# A minibinder along the edge of a bacterial lyase

The surface covered here belonged to a bacterial lyase: an exposed strand at the end of the chain, a neighboring loop, and a sheet face that mixed greasy and charged side chains. A 65-residue minibinder laid its first strand along that edge and its helix across the face.

Target sequence: MATSPDGSLWVTLYGKGALLRVDPAAMKVVKEYALPAGRGGGPYAVTVDAAGIVWANEIATDTVVRLDPQTEQIRVFPLPSTGVGIRKLIVDAEGRLWYMGSHNGRLGVIE

Starting binder: MIYMFDFTVFTKGGKTIITLDANAKLSPPPPKTKAIRKRARELAEEGRQHLKDEYGQDAEVIITN

Backbone model:
């Protein structure tokens, strides 16, 4: 899970193929976003960058999802290789996303 | 604009190796091939620092066949 600058909590639902937006102070699910790979898509890692954009992967399709919480726009980007198995997304000080492919042994970067 | 690169990483003799074998996905359309190779090398070197910062691993960037 990951926290936005506005305090929202973001949780991936692996089996359901969704991202949850949670208000932790109210203990309330604010919204559930169905991700493009659908049920069984396997969203696993989630992070939020400094601009508040939410990033998650989908294991089944070797993709990264970009969700803008202000517009609720979802964009999907195929990764440069297949069989990746991302389990962690890390934002660096320059705003780049880093990941390790647990299934293919590749180090990835998205900028 | 989204630019994505990845590199093979493996361990040999207790040392972590990042290879300059980048796959790339670039949007909008990619720059010339020379510019892509230059950026891939720059990012592989940033990857060395990333592995040290996040995983405590010293790594080398090498060119492999």
């Amino acid at each position: 899970m990951a926290t936005s600058p506005d305090g929202s909590l973001w949780v991936t639902l692996y089996g359901k193929g969704a991202l949850l937006r949670v208000d932790p102070a109210a203990m309330k699910v604010v919204k559930e976003y169905a991700l493009p790979a659908g049920r069984g898509g396997g969203p696993y890692a989630v992070t939020v960058d400094a601009a508040g954009i939410v990033w998650a992967n989908e294991i089944a399709t070797d993709t990264v999802v970009r969700l803008d919480p202000q517009t609720e726009q979802i964009r999907v980007f195929p990764l440069p290789s297949t069989g990746v198995g991302i389990r962690k997304l890390i934002v660096d000080a320059e705003g780049r996303l880093w990941y390790m492919g647990s299934h293919n042994g590749r180090l990835g970067v998205i900028e | 604009m989204i630019y994505m690169f990845d590199f093979t990483v493996f361990t040999k003799g207790g040392k972590t190796i990042i290879t300059l074998d980048a796959n790339a996905k670039l949007s909008p359309p990619p720059p010339k091939t020379k510019a892509i190779r230059k950026r891939a090398r720059e990012l592989a070197e940033e990857g060395r620092q990333h592995l040290k910062d996040e995983y405590g691993q010293d790594a080398e960037v090498i060119i492999t066949n």

All structures and changes in binding were computed, and none was measured. A script chose the substitutions, and each variant was compared with the best design so far, the reference. Substituted residues always belong to the binder, and the residues they touch to the target.

## 1. Positions 5, 25 and 39

The first variant changed Phe5 to Leu, Lys25 to Ile and Arg39 to His. Phe5 had paired backbones with Val109, Lys25 had hydrogen-bonded to the Leu79 backbone, and Arg39 had formed a salt bridge with Glu111. The prediction classed the set as strongly affinity-reducing. The pairing survived, but Ile25 only packed on Pro80 and His39 traded the bridge for a hydrogen bond, both plausible costs.

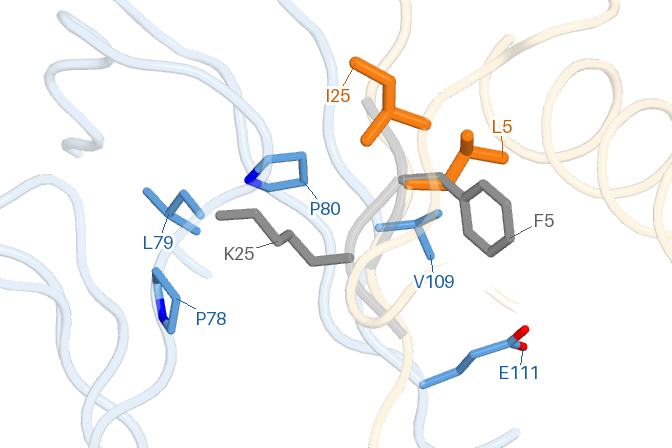
Phe5 to Leu and Lys25 to Ile near Pro80 and Val109, with old side chains gray, new ones orange and target residues blue. Each close-up shows one of several predicted models, with close polar atoms joined by dashes; the text follows the consensus of the predictions, so the two can differ.

## 2. Positions 5, 21 and 55

Next came Phe5 to Tyr, Asp21 to Asn and Tyr55 to Asn. Phe5 had paired with Val109, Asp21 had bridged to Arg106, and Tyr55 had grazed Ile90. In silico, affinity declined sharply. The binder shifted and the uncharged Asn21 only brushed Arg106, suggesting that this pose relied on the bridge.

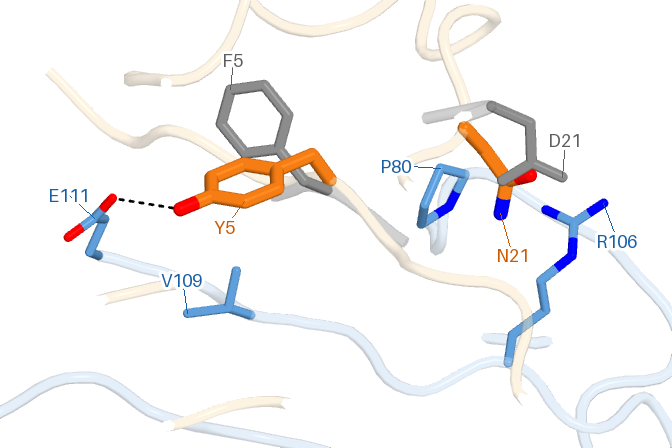
Phe5 to Tyr and Asp21 to Asn near Arg106 and Val109.

## 3. Positions 3, 7 and 43

This variant combined Tyr3 to Asp, Phe7 to Leu and Leu43 to Phe. Tyr3 and Phe7 had paired with Glu111 and Leu107, while Leu43 had packed against Val109. According to the prediction, it bound far worse. No reliable pose emerged, although an acid beside Glu111 could have been repelled.

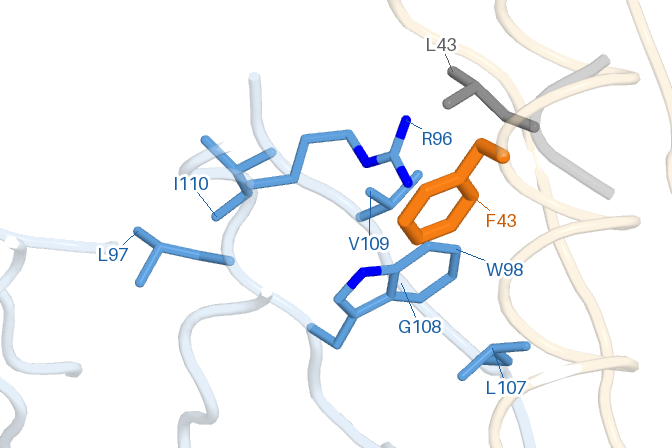
Leu43 to Phe near Arg96 and Val109, superimposed on the earlier pose.

## 4. Positions 6, 20 and 27

Here the substitutions were Asp6 to Asn, Leu20 to Ile and Ser27 to Glu. Asp6 had engaged Ser81 and bridged to Arg106; the others had no steady partner. Predicted affinity increased, and all three entered the reference.

Asn6 hydrogen-bonded to Arg106, Ile20 grazed Leu107, and Glu27 packed on Pro78 and Pro80. The binder's first strand also slid by two residues, so its Met1, Tyr3, Phe5 and Phe7 now paired with the target's Glu111, Val109, Leu107 and Gly105. This new register may explain the gain, though no substitution could be credited alone.

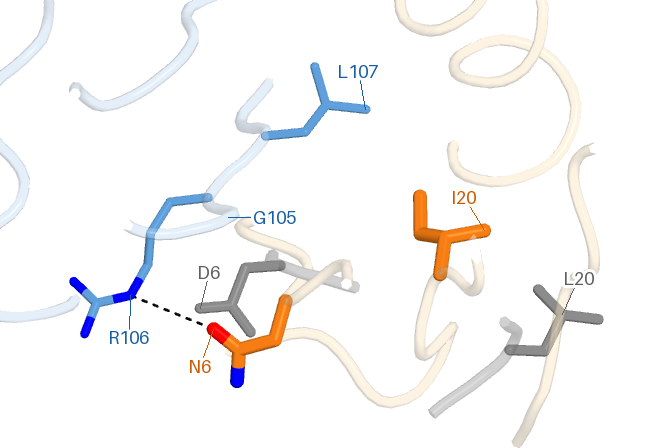
Asp6 to Asn and Leu20 to Ile near Arg106 and Leu107, with the old binder superimposed on the new pose.

## 5. Positions 3, 46 and 51

The next set was Tyr3 to Val, Glu46 to Asp and Leu51 to Tyr. These had packed on Val109, bridged to Arg96 and packed on Leu107, respectively. The modeled complex suggested much looser binding. Asp46 kept the bridge, but Tyr51 left Leu107 and the strand slipped back, perhaps for want of a ring at position 3.

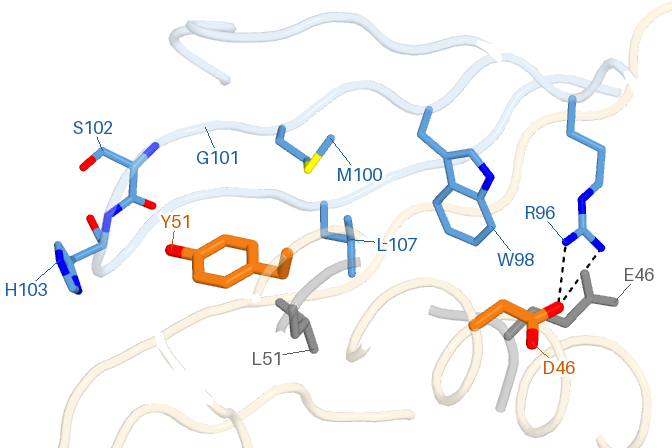
Glu46 to Asp and Leu51 to Tyr near Arg96, Trp98 and Leu107.

## 6. Positions 1, 5 and 54

This variant carried Met1 to Phe, Phe5 to Met and Glu54 to Asp. Met1 and Phe5 had paired with Glu111 and Leu107, and Glu54 had bridged to Arg87 and Lys88. It was predicted to be strongly affinity-reducing. Without a trustworthy pose, the cause remained unclear.

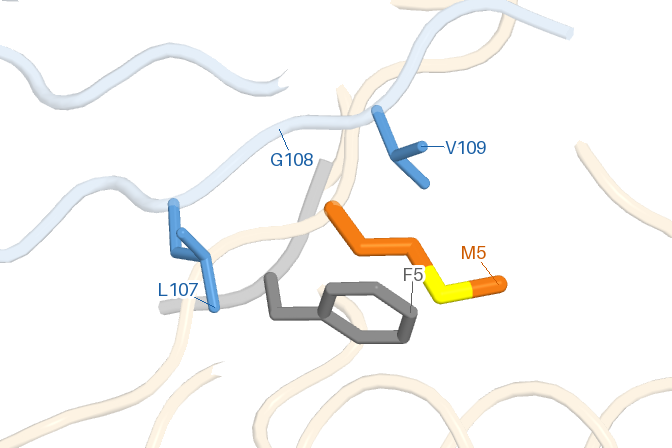
Phe5 to Met near Leu107 and Val109, superimposed on the earlier pose.

## 7. Positions 2 and 3

Ile2 to His came with Tyr3 to Gln. Ile2 had nestled among Leu79, Pro80, Tyr99 and Ile110, and Tyr3 had covered Val109. In silico, affinity fell far below the reference. His2 moved toward the target's Trp55 and Phe77 as the old register returned. These more polar side chains probably suited the greasy edge poorly.

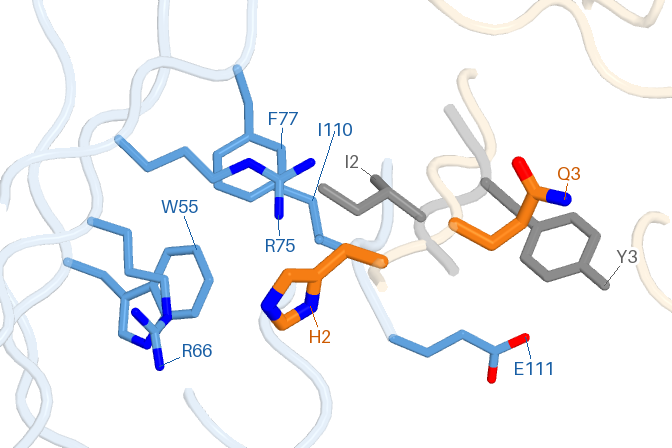
Ile2 to His and Tyr3 to Gln near Phe77, Ile110 and Glu111, with the old binder superimposed on the new pose.

## 8. Positions 27, 43, 54 and 55

The substitutions were Glu27 to Ala, Leu43 to Gln, Glu54 to Ile and Tyr55 to Phe. Glu27 had touched Pro78 and Pro80, Leu43 had touched Val109, Glu54 had bridged to Arg87 and Lys88, and Tyr55 had grazed Arg87. The prediction had this variant binding far worse. Gln43 gained hydrogen bonds to Arg96 and Glu111, apparently too little to offset losing Pro78 and the bridges.

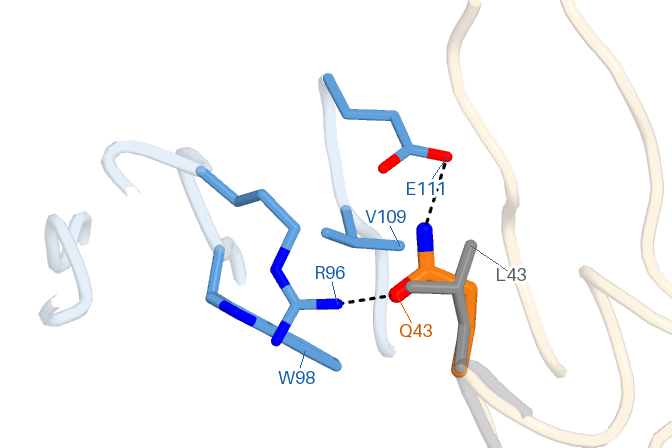
Leu43 to Gln near Arg96, Val109 and Glu111.

## 9. Positions 5, 6, 39 and 54

Next were Phe5 to Tyr, Asn6 to Gln, Arg39 to Lys and Glu54 to Asp. The originals had engaged Leu107, Arg106, Glu111 and the Arg87–Lys88 pair, respectively. Predicted affinity decreased greatly. Lys39 still bridged to Glu111, but the shorter Asp54 made no salt bridge and the strand reverted, so even conservative substitutions seemed able to upset the register.

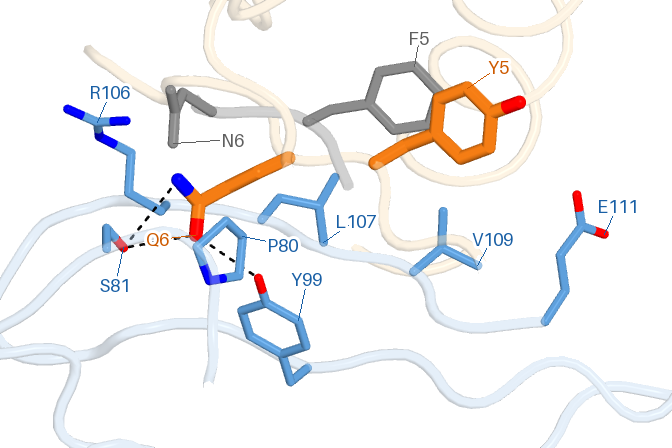
Asn6 to Gln and Phe5 to Tyr near Ser81, Arg106 and Val109, with the old binder superimposed on the new pose.

## 10. Positions 26, 43, 51 and 55

This variant joined Leu26 to Lys, Leu43 to Phe, Leu51 to Pro and Tyr55 to Phe. Leu43 and Leu51 had packed on Val109 and Leu107, while Leu26 and Tyr55 had brushed Pro80 and Arg87. The model suggested far looser binding and settled on no dependable pose. Proline, lacking a backbone hydrogen to donate, may have disrupted the helix.

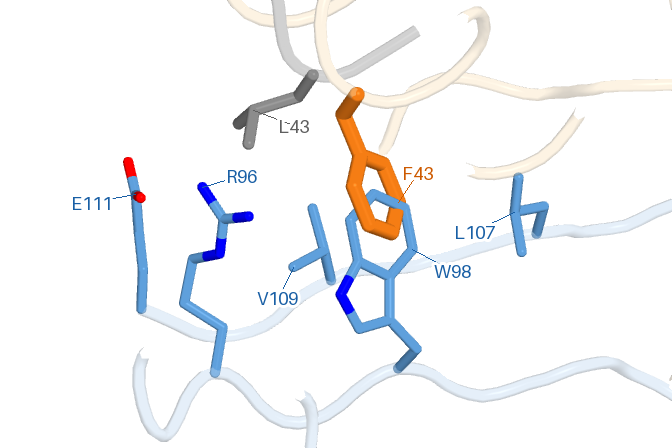
Leu43 to Phe near Trp98 and Val109, superimposed on the earlier pose.

## 11. Positions 6 and 7

Asn6 to Ser was paired with Phe7 to Trp. Asn6 had hydrogen-bonded to Arg106, and Phe7 had lain across Gly105, Arg106 and Leu107. The predicted classification was strongly affinity-reducing. Ser6 still reached Arg106, but Trp7 paired with Leu107 in the old register, possibly because its larger ring fitted badly at Gly105.

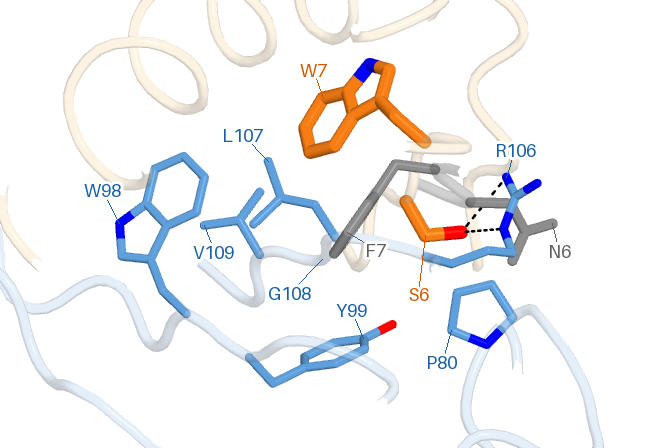
Phe7 to Trp and Asn6 to Ser near Arg106, Leu107 and Val109, with the old binder superimposed on the new pose.

## 12. Positions 39 and 51

Arg39 to Glu and Leu51 to Ile replaced a bridge to Glu111 and a packing partner of Leu107. In silico, affinity declined steeply. No credible pose was found; placing an acid opposite Glu111 was a plausible cause.

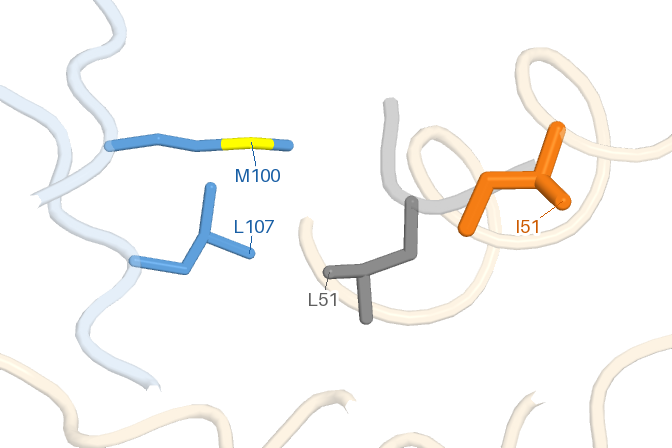
Leu51 to Ile near Met100 and Leu107, superimposed on the earlier pose.

## 13. Positions 20 and 27

Then came Ile20 to His and Glu27 to Asp. Ile20 had grazed Leu107, and Glu27 had rested on Pro78 and Pro80. According to the prediction, binding was far worse. The pose was uncertain, and these modest contacts did not explain the loss.

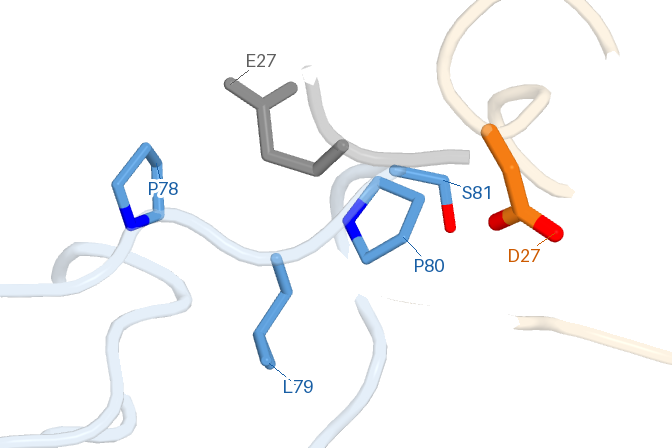
Glu27 to Asp near Pro78 and Pro80, superimposed on the earlier pose.

## 14. Positions 3 and 4

Tyr3 to Trp accompanied Met4 to Glu. Tyr3 had packed on Val109 and Glu111, and Met4 on Pro80, Ser81, Tyr99 and Arg106. Predicted affinity increased, and both were carried forward.

Trp3 stayed on Val109 and hydrogen-bonded to Glu111. Glu4 kept much of methionine's packing while hydrogen-bonding to Ser81 and Tyr99 and bridging to Arg106. An acid probably suited this pocket of hydroxyl groups and positive charge.

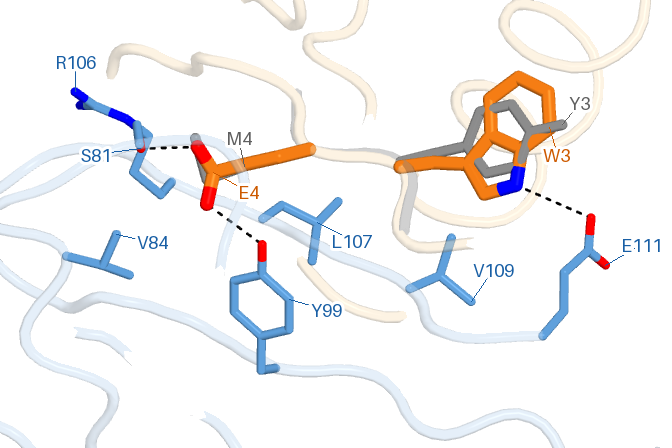
Met4 to Glu and Tyr3 to Trp near Ser81, Tyr99, Arg106 and Glu111.

## 15. Positions 5, 6 and 50

This set was Phe5 to Leu, Asn6 to Phe and His50 to Lys, whose partners had been Leu107, Arg106 and Trp98. The modeled complex suggested looser binding. All three partners remained, but Phe6 could only pack on Arg106, so the missing hydrogen bond may have mattered.

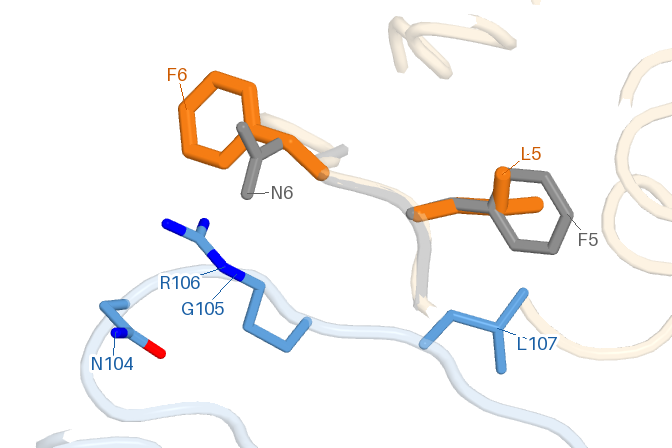
Phe5 to Leu and Asn6 to Phe near Arg106 and Leu107.

## 16. Positions 19, 36, 46 and 55

The substitutions were Thr19 to Val, Ile36 to Val, Glu46 to Asp and Tyr55 to Phe. Only Glu46 had steady partners, Arg96 and Trp98, and it lay near the acidic Asp92 and Glu94. The prediction classed the set as affinity-enhancing, making it the reference.

Asp46 kept both partners while clearing Asp92, and Phe55 packed on Ser102. Less repulsion and added packing may have helped, though the valines, which made no steady contact, could have acted through the fold.

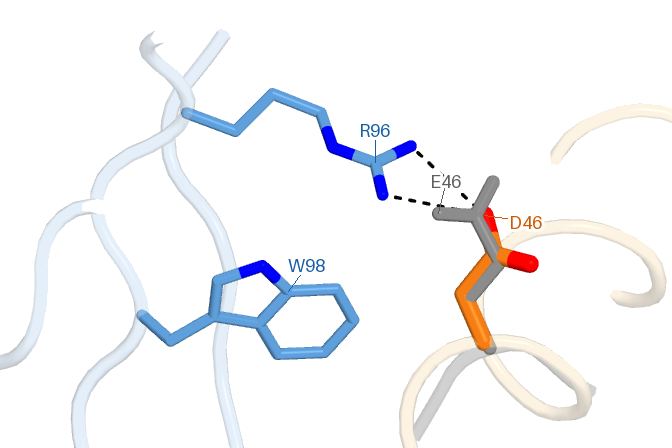
Glu46 to Asp near Arg96 and Trp98.

## 17. Positions 43, 50 and 54

Next came Leu43 to Ile, His50 to Phe and Glu54 to Gln. Leu43 had packed on Val109 and Glu111, His50 had hydrogen-bonded to Trp98, and Glu54 had bridged to Lys88. In silico, affinity dropped sharply. Phe50 packed more widely, reaching Ile90, Met100 and Leu107, but this evidently did not repay losing the histidine's hydrogen bond and the bridge.

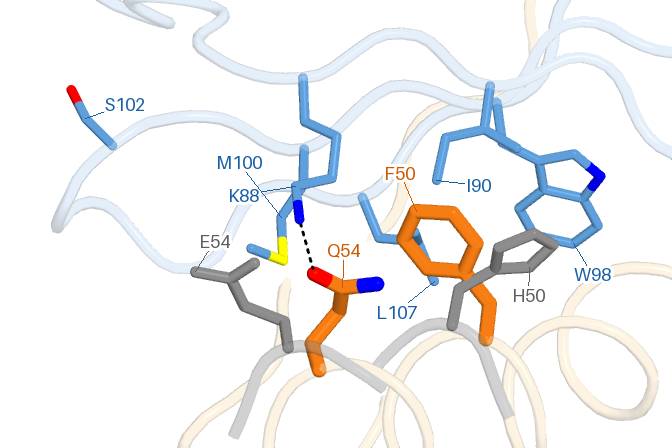
His50 to Phe and Glu54 to Gln near Lys88, Trp98 and Met100.

## 18. Positions 1 and 4

Met1 to Lys came with Glu4 to Asn. Met1 had paired with Glu111, and Glu4 had touched Ser81, Tyr99 and Arg106. The variant was predicted to bind worse. Lys1 kept the pairing, but the shorter, neutral Asn4 lost Arg106, as did the binder's Asn6, which likely contributed.

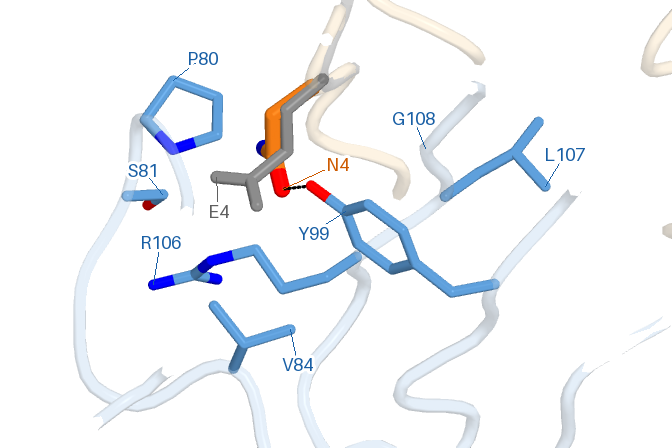
Glu4 to Asn near Ser81, Tyr99 and Arg106.

## 19. Positions 3, 27 and 35

This variant made Trp3 to Tyr, Glu27 to Ser and Ala35 to Lys. Trp3 had engaged Val109 and Glu111, Glu27 had touched Pro78 and Pro80, and Ala35 had no steady partner. Predicted affinity roughly matched the reference, which stayed. Tyr3 still covered Val109 and Ser27 hydrogen-bonded to the Pro78 backbone, so both appeared workable substitutes.

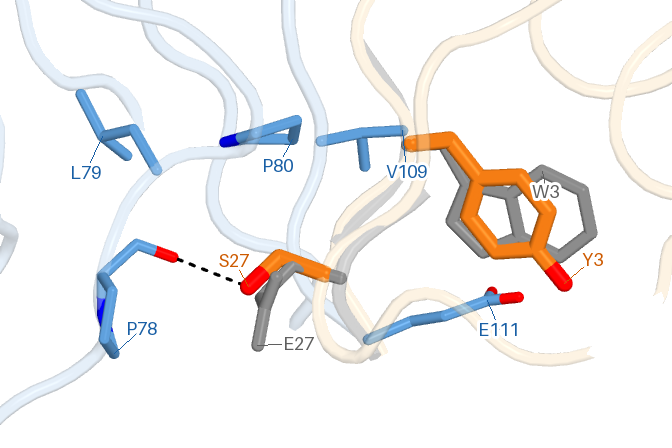
Trp3 to Tyr and Glu27 to Ser near Pro78, Pro80 and Val109.

## What the predictions favored

The best design was variant 16, which retained the substitutions of variants 4 and 14. Its modeled interface was confident, and its predicted binding far exceeded that of the start.

Final binder: MIWEFNFTVFTKGGKTIIVIDANAKLEPPPPKTKAVRKRARELAEDGRQHLKDEFGQDAEVIITN

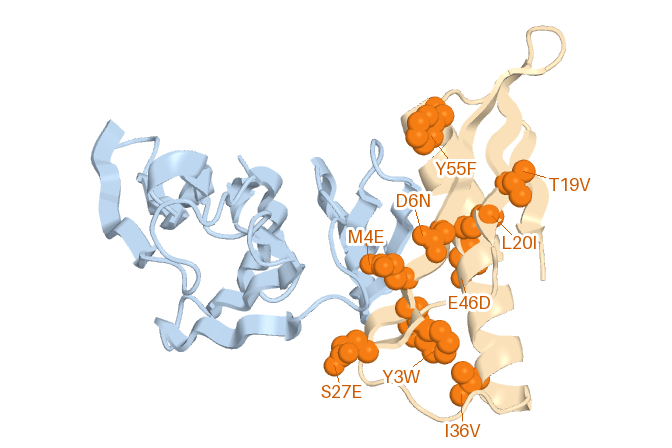
The final complex, with the target pale blue, the binder pale orange and side chains that differ from the start as orange spheres.

The predictions favored backbone pairing of binder positions 1, 3, 5 and 7 with the target's Glu111, Val109, Leu107 and Gly105. That register went with a greasy Ile2, Trp or Tyr at 3, and Phe at 5 and 7, while Glu4 and Asn6 met the target's Ser81 and Arg106.

On the binder's helix, they favored Arg39 opposite Glu111, an acid at 46 opposite Arg96, His50 on Trp98 and a long acid at 54 reaching Lys88. Leucines at 43 and 51 covered the target's Val109 and Leu107, and Phe55 rested on its Ser102.

Since substitutions always came in groups, the cautions were inferences: avoid polar replacements at binder positions 2 and 3, acids facing the target's Glu111, proline in the helix, and trading salt bridges or hydrogen bonds for bulk.